Biochemist: The target is an oxidoreductase from Mycobacteriaceae, possibly just one domain of it.

Target sequence: MFVIRLSNGEEIAAADGDELTINQETGVLTVSRVDGFEETTVHYSPSAWQSVTHRRRGVGVRPSLVSTAK

Starting minibinder: SSKEEAEEEVRKLKELMARFEREYEEELRKALGDKLEEVSKNFKITMSVSVDDDGEIIFEMERPKTGPISKSAAKYLAIHLKIFLAVVEEFENQ

Predicted starting complex, target first:
């Protein structure tokens, strides 16, 4: 799963079935989702997005609802 | 232990980052030519690996906070996102 942070502060979640691509000539980021018979595609200019984050649970680690810092 | 396992995965991810950065170095030179040195100094992209308090591994790519970006910076950014995505794919397939 990817989280894209936009320059305006919004965050977009790209789920496991979503496709994330980038145009090498323009830097345009494309997020595509095929959901049954629907295909949704959004383009972000290189100035419109700030970061891409991949988050994954480590091997042997279980989720905790309680943490010491947040 | 789970801490040792998370640290090993972080080490593997950092090694993949270094490997893919070397593999894409020729592509960067082809795309940017003489501008590569200037762009790399003036448009610093970060790729980082960390573990949060819940033991999740976080791999992040971030561009500089700037206004409109040059065509050269856009190419540099695009190739770095390709590196980021290639690293994730390789890491998740191991």
């Amino acid at each position: 799963m990817f989280v894209i942070r936009l320059s305006n502060g919004e965050e977009i979640a790209a789920a496991d079935g979503d496709e994330l691509t980038i145009n090498q000539e323009t830097g345009v980021l494309t997020v595509s989702r095929v959901d049954g018979f629907e295909e949704t595609t959004v383009h972000y200019s290189p100035s419109a997005w700030q970061s891409v984050t991949h988050r994954r649970r480590g091997v042997g680690v279980r989720p905790s609802l309680v943490s010491t810092a947040k | 232990s789970s801490k040792e396992e998370a640290e090993e995965e972080v080490r593997k991810l950092k090694e993949l980052m270094a490997r893919f950065e070397r593999e894409y170095e020729e592509e960067l030179r082809k795309a940017l030519g003489d501008k590569l040195e200037e762009v790399s100094k003036n448009f610093k992209i970060t790729m980082s690996v960390s573990v949060d308090d819940d033991g999740e591994i976080i791999f992040e790519m971030e561009r500089p906070k700037t206004g409109p970006i040059s065509k050269s910076a856009a190419k540099y950014l695009a190739i770095h996102l390709k590196i980021f995505l290639a690293v994730v794919e390789e890491f998740e397939n191991q």

Where is the site?

Structural biologist: The binder's second strand pairs with the target strand running from Gln50 to Arg56, while its third helix covers a hydrophobic patch including target Phe2, Leu20, Ile22 and Trp49. All structures and binding effects here come from prediction rather than measurement.

Biochemist: Consider Ala74→Met/Leu77→Ile in that helix. Ala74 grazes target Thr26, Gly27 and Pro46, and Leu77 rests on target Pro46 and Trp49. Does predicted binding rise, fall or hold?

Structural biologist: It falls. Met74 reaches Pro46, but Ile77 keeps only Trp49. Branching near the backbone may suit this helix poorly, though either substitution could be responsible.

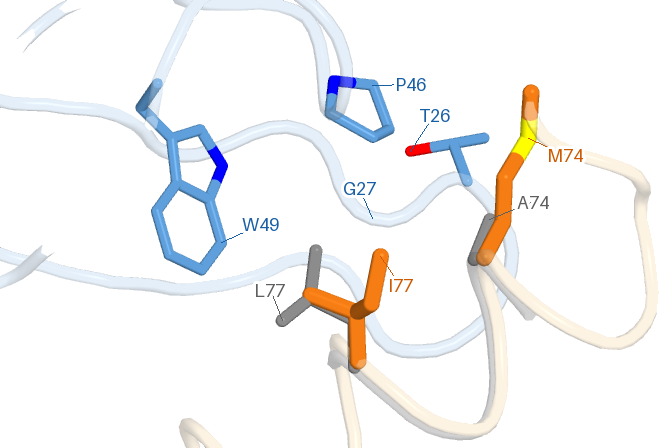
Ala74→Met/Leu77→Ile near target Pro46 and Trp49, with old side chains gray, new ones orange and target residues blue. The close-ups each come from a single predicted structure, whose polar contacts are dashed; the description keeps to bonds found in a majority of the models.

Biochemist: Ile58 lies against target Arg55, and Val88 against target Phe2 and His54. Can Ile58→Val/Val88→Ile out-bind the working design, still the starting sequence?

Structural biologist: No, it ties in the prediction. Both keep their partners, suggesting some latitude in size.

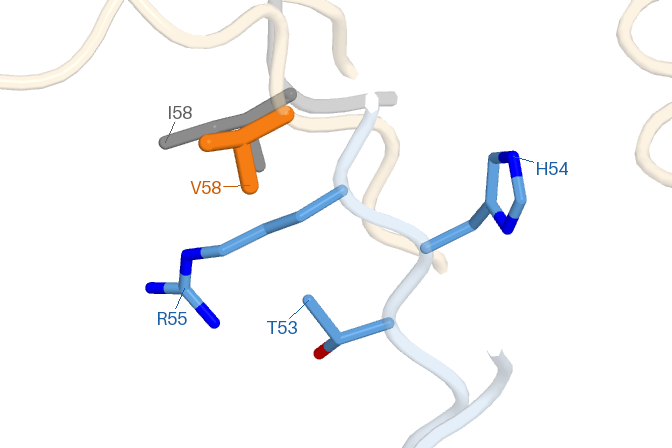
Ile58→Val beside target Arg55.

Biochemist: Leu81 meets target Ile22, Trp49 and Val52. What affinity change is expected for Leu81→Ile?

Structural biologist: A decrease. Ile81 loses Val52, and binder Lys75 loses its salt bridge to target Glu25. Leucine's shape probably fits this hydrophobic surface better.

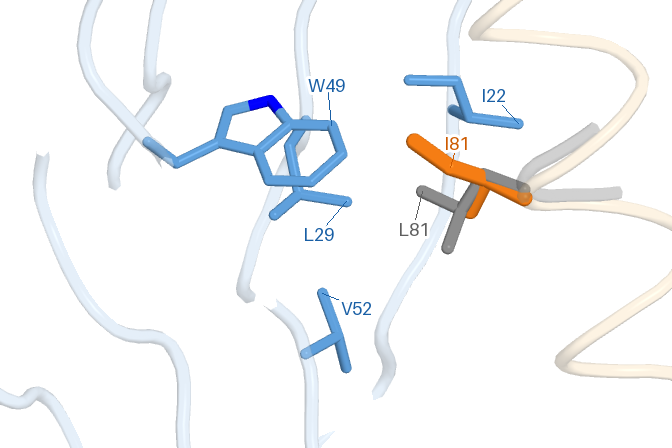
Leu81→Ile among target Ile22, Trp49 and Val52.

Biochemist: Lys82 touches and hydrogen-bonds to target Gln24, and Val88 contacts target Phe2 and His54. After Lys82→Ser/Val88→Ile, does the binder attach better?

Structural biologist: No, about as before in the model. Ser82 keeps the hydrogen bond and Ile88 both partners, so lysine's length seems dispensable.

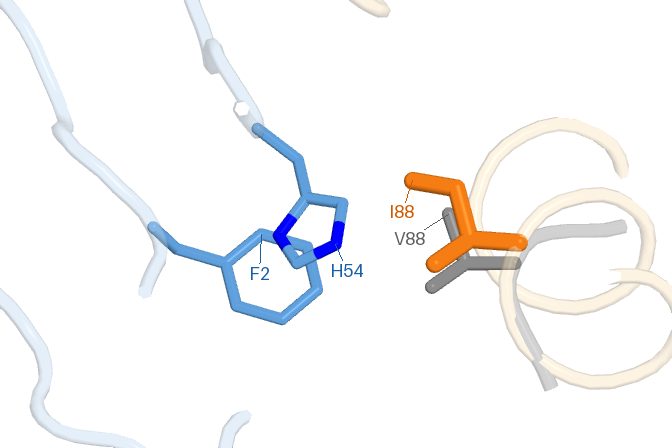
Val88→Ile beside target Phe2 and His54.

Biochemist: Consider Ile57→Tyr. Ile57 pairs its backbone with target Arg56 and leans on target Gly58. What happens to predicted binding?

Structural biologist: It holds. Tyrosine preserves both contacts, and its ring apparently adds little.

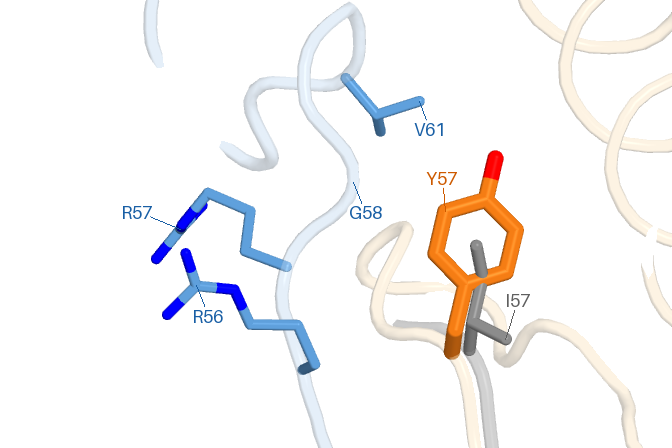
Ile57→Tyr near target Arg56 and Gly58.

Biochemist: Glu60 hydrogen-bonds to target Ser51, and Leu85 covers target Phe2 and Leu20. Can Glu60→Asp/Leu85→Phe beat the working design?

Structural biologist: No, they are predicted to be level. Asp60 bonds to target Thr53 instead, and Phe85 covers the same pair, plausibly an even exchange.

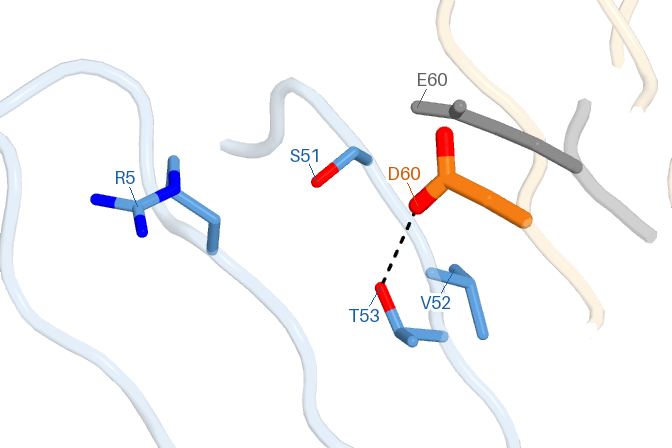
Glu60→Asp near target Ser51 and Thr53.

Biochemist: What change is expected from Ile57→Phe, again at the contact with target Arg56 and Gly58?

Structural biologist: None to speak of. Phe57 additionally reaches target Val61, but the backbone pairing, common to all three residues tried, probably matters more.

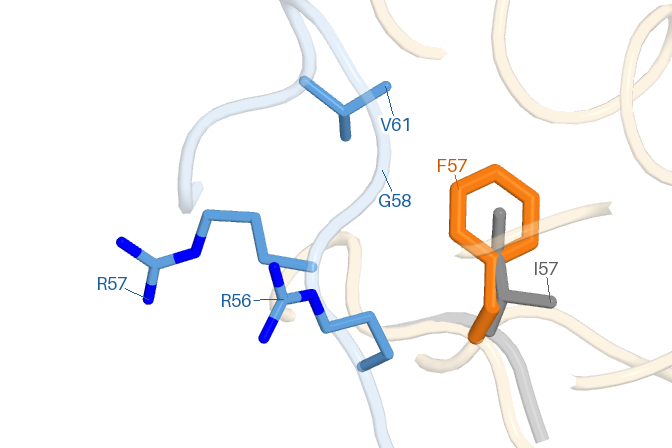
Ile57→Phe near target Gly58 and Val61.

Biochemist: Glu62 forms a salt bridge with target Arg5 and touches target Ser51. Does Glu62→Arg make the binder attach better?

Structural biologist: Yes, the prediction improves, and this becomes the working design. Arg62 keeps Ser51 and gives up the salt bridge. Meanwhile binder Arg63, Lys75 and Leu77 gain contact with target Trp49, Gln24 and Ile22, respectively. The interface may settle differently, but other contacts vanish, and the gain has no clear explanation.

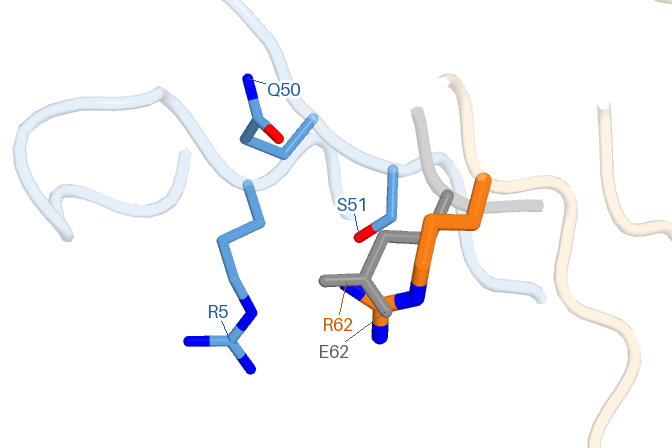
Glu62→Arg near target Arg5 and Ser51.

Biochemist: Consider Leu77→Val/Glu92→Asp. Leu77 now touches target Ile22 and Trp49. Glu92 hydrogen-bonds to target His54, and both lies along and forms a salt bridge with target Arg56. Where does predicted binding go?

Structural biologist: Sharply down. Val77 loses Ile22, and Asp92 keeps the polar bonds but no longer packs against Arg56. Shortening either side chain could loosen the helix's fit.

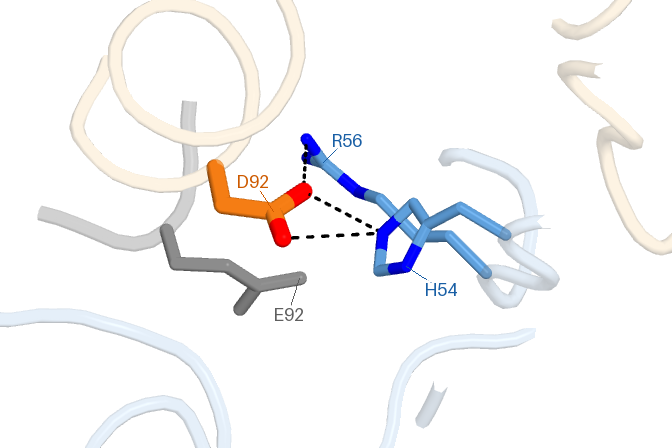
Glu92→Asp beside target His54 and Arg56.

Biochemist: Phe59 meets target His54 through both backbone and side chain. Can Phe59→Trp out-bind the working design?

Structural biologist: No, it is predicted to fall far short. The backbone bond survives, but the side-chain contact goes, and binder Leu77 leaves target Ile22. The larger ring probably cannot fit the same space.

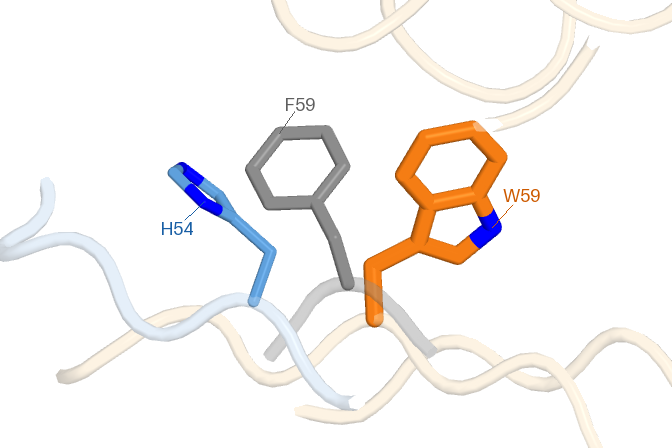
Phe59→Trp beside target His54.

Biochemist: What is expected for Phe59→Leu/Ala78→Gly? Phe59 sits on target His54, and Ala78 nestles against target Ile22 and Gln24.

Structural biologist: A large decrease. Leu59 retains its His54 contacts, while Gly78 hardly reaches its neighbours. Glycine removes a methyl group and tends to destabilize helices, though losing the aromatic ring may also cost.

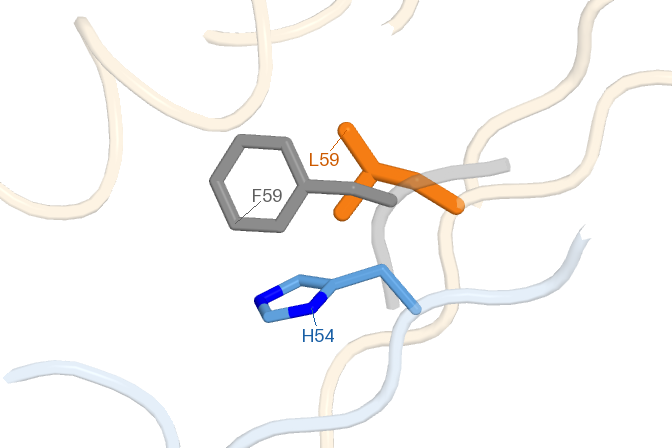
Phe59→Leu beside target His54.

Biochemist: Leu81 now lies on target Leu20, Thr21 and Ile22, and Val88 on target Phe2 and His54. Is attachment better after Leu81→Arg/Val88→Thr?

Structural biologist: No, it is predicted to be much weaker, with no reliable bound arrangement to inspect. Putting a charge and a hydroxyl against largely hydrophobic surface is the likely problem.

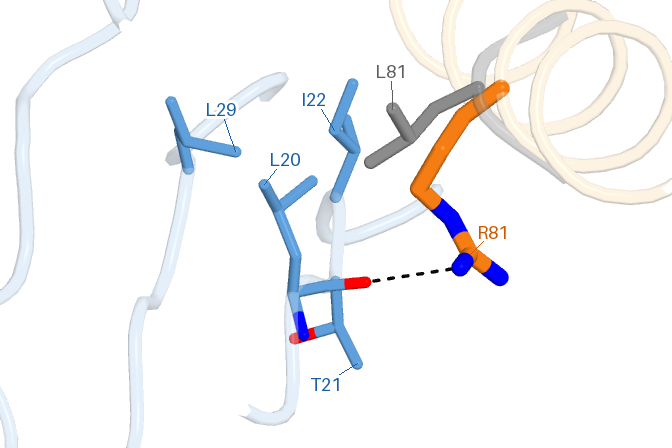
Leu81→Arg with target Leu20, Thr21 and Ile22.

Biochemist: Consider Glu56→Ile/Ala78→Pro. Glu56 has a salt bridge to target Arg55, and Ala78 contacts target Ile22 and Gln24. How does predicted binding respond?

Structural biologist: It drops steeply. Ile56 lies against target Arg55 and Arg57 without pairing charges, and Pro78 trades Ile22 for target Gly27. Proline may distort the helix, but its effect cannot be separated from the lost salt bridge.

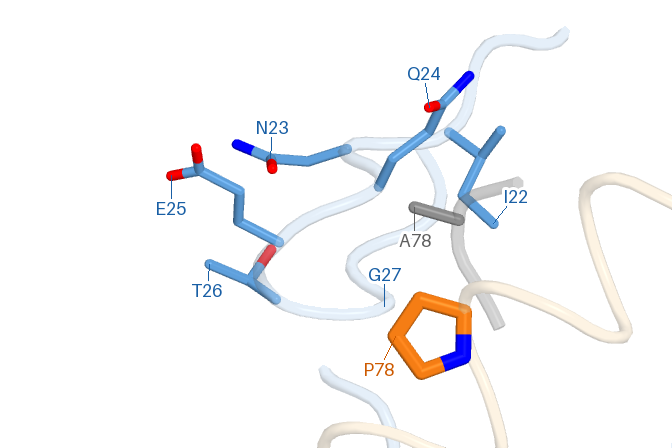
Ala78→Pro near target Ile22, Gln24 and Gly27.

Biochemist: Ile58 touches target Arg55. Arg63 hydrogen-bonds to the backbones of target Pro46 and Gln50, and contacts target Trp49 and Gln50. Can Ile58→Val/Arg63→Ile outdo the working design?

Structural biologist: Yes, it is predicted to, and both substitutions are carried forward. Val58 keeps Arg55. Ile63 retains the strand pairing and packs against Pro46, Trp49 and Gln50, while binder Thr66 also reaches Pro46. A nonpolar side chain plausibly suits those two rings, although neither substitution is tested alone.

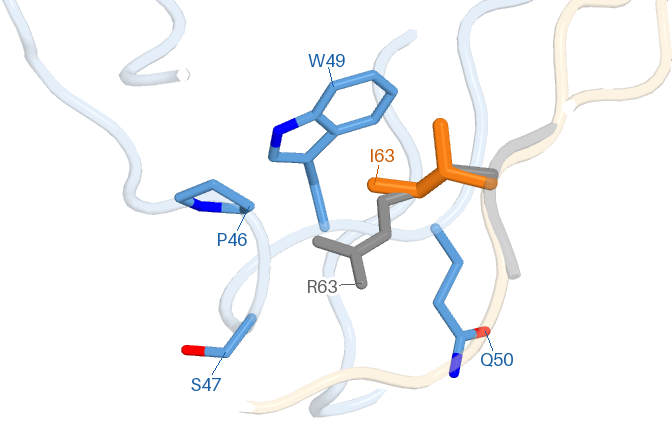
Arg63→Ile against target Pro46, Trp49 and Gln50.

Biochemist: Ala74 now touches target Thr26, and Lys75 meets target Gln24 through backbone and side chain. What change is expected for Ala74→Ser/Lys75→Arg?

Structural biologist: Essentially none. Ser74 hydrogen-bonds to the backbone of target Thr26 and Gly27, and Arg75 adds a salt bridge to target Glu25. Such bonds may merely replace those made with water.

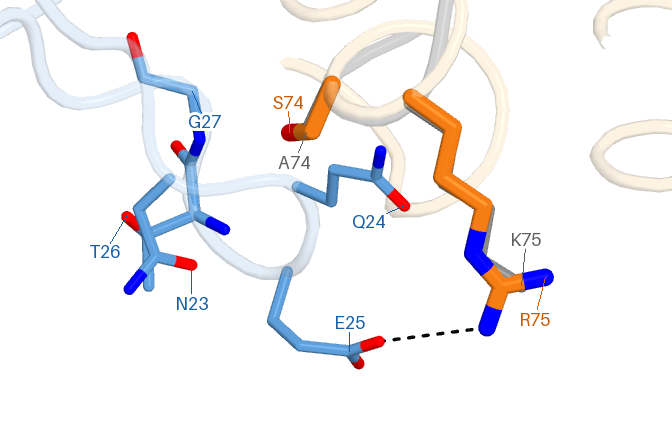
Ala74→Ser/Lys75→Arg along target Gln24, Glu25, Thr26 and Gly27.

Biochemist: Gly55 skims target Gly58 and Val61, and Ile63 covers target Pro46, Trp49 and Gln50. Does Gly55→Arg/Ile63→Glu attach better?

Structural biologist: No, far less well in the model. Arg55 of the binder pairs its backbone with Gly58 and touches Val61, but Glu63 abandons Pro46 and Trp49. That lost packing is a plausible cause, as is losing glycine's flexibility at the strand's start.

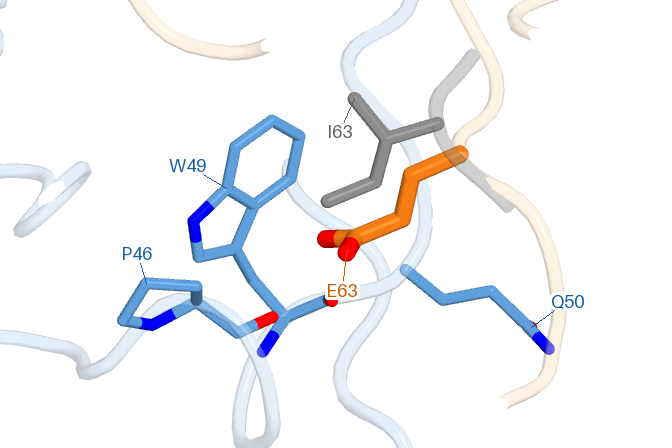
Ile63→Glu near target Pro46, Trp49 and Gln50.

Biochemist: Which design is best overall?

Structural biologist: The one carrying Ile58→Val/Glu62→Arg/Arg63→Ile, which is predicted to bind far better than the start, with a confidently modelled interface.

Final sequence: SSKEEAEEEVRKLKELMARFEREYEEELRKALGDKLEEVSKNFKITMSVSVDDDGEIVFEMRIPKTGPISKSAAKYLAIHLKIFLAVVEEFENQ

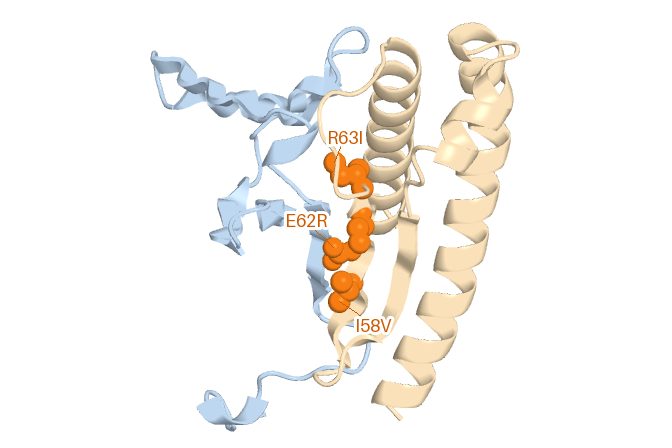
The final complex, with the target pale blue, the binder pale orange and the side chains that differ from the start as orange spheres.

Biochemist: So what does this target want from a binder?

Structural biologist: The predictions favor a strand paired through binder positions 57, 59, 61 and 63, with phenylalanine at 59 against target His54, arginine at 62, and probably a nonpolar residue at 63 over target Pro46 and Trp49. In the helix, they favor keeping Leu77, Ala78 and Leu81 around target Ile22, and hydrophobic residues at 84, 85 and 88 over target Phe2. The best design also retains Glu56 and Glu92, facing target Arg55 and Arg56.

Binder positions 57, 58, 60, 82, 85 and 88 tolerate some variation, and extra polar bonds at 74 and 75 bring no predicted gain. Tryptophan at 59 and isoleucine at 81 are disfavored. On the weaker evidence of paired substitutions, so are valine or isoleucine at 77, glycine or proline at 78, arginine at 81 and glutamate at 63.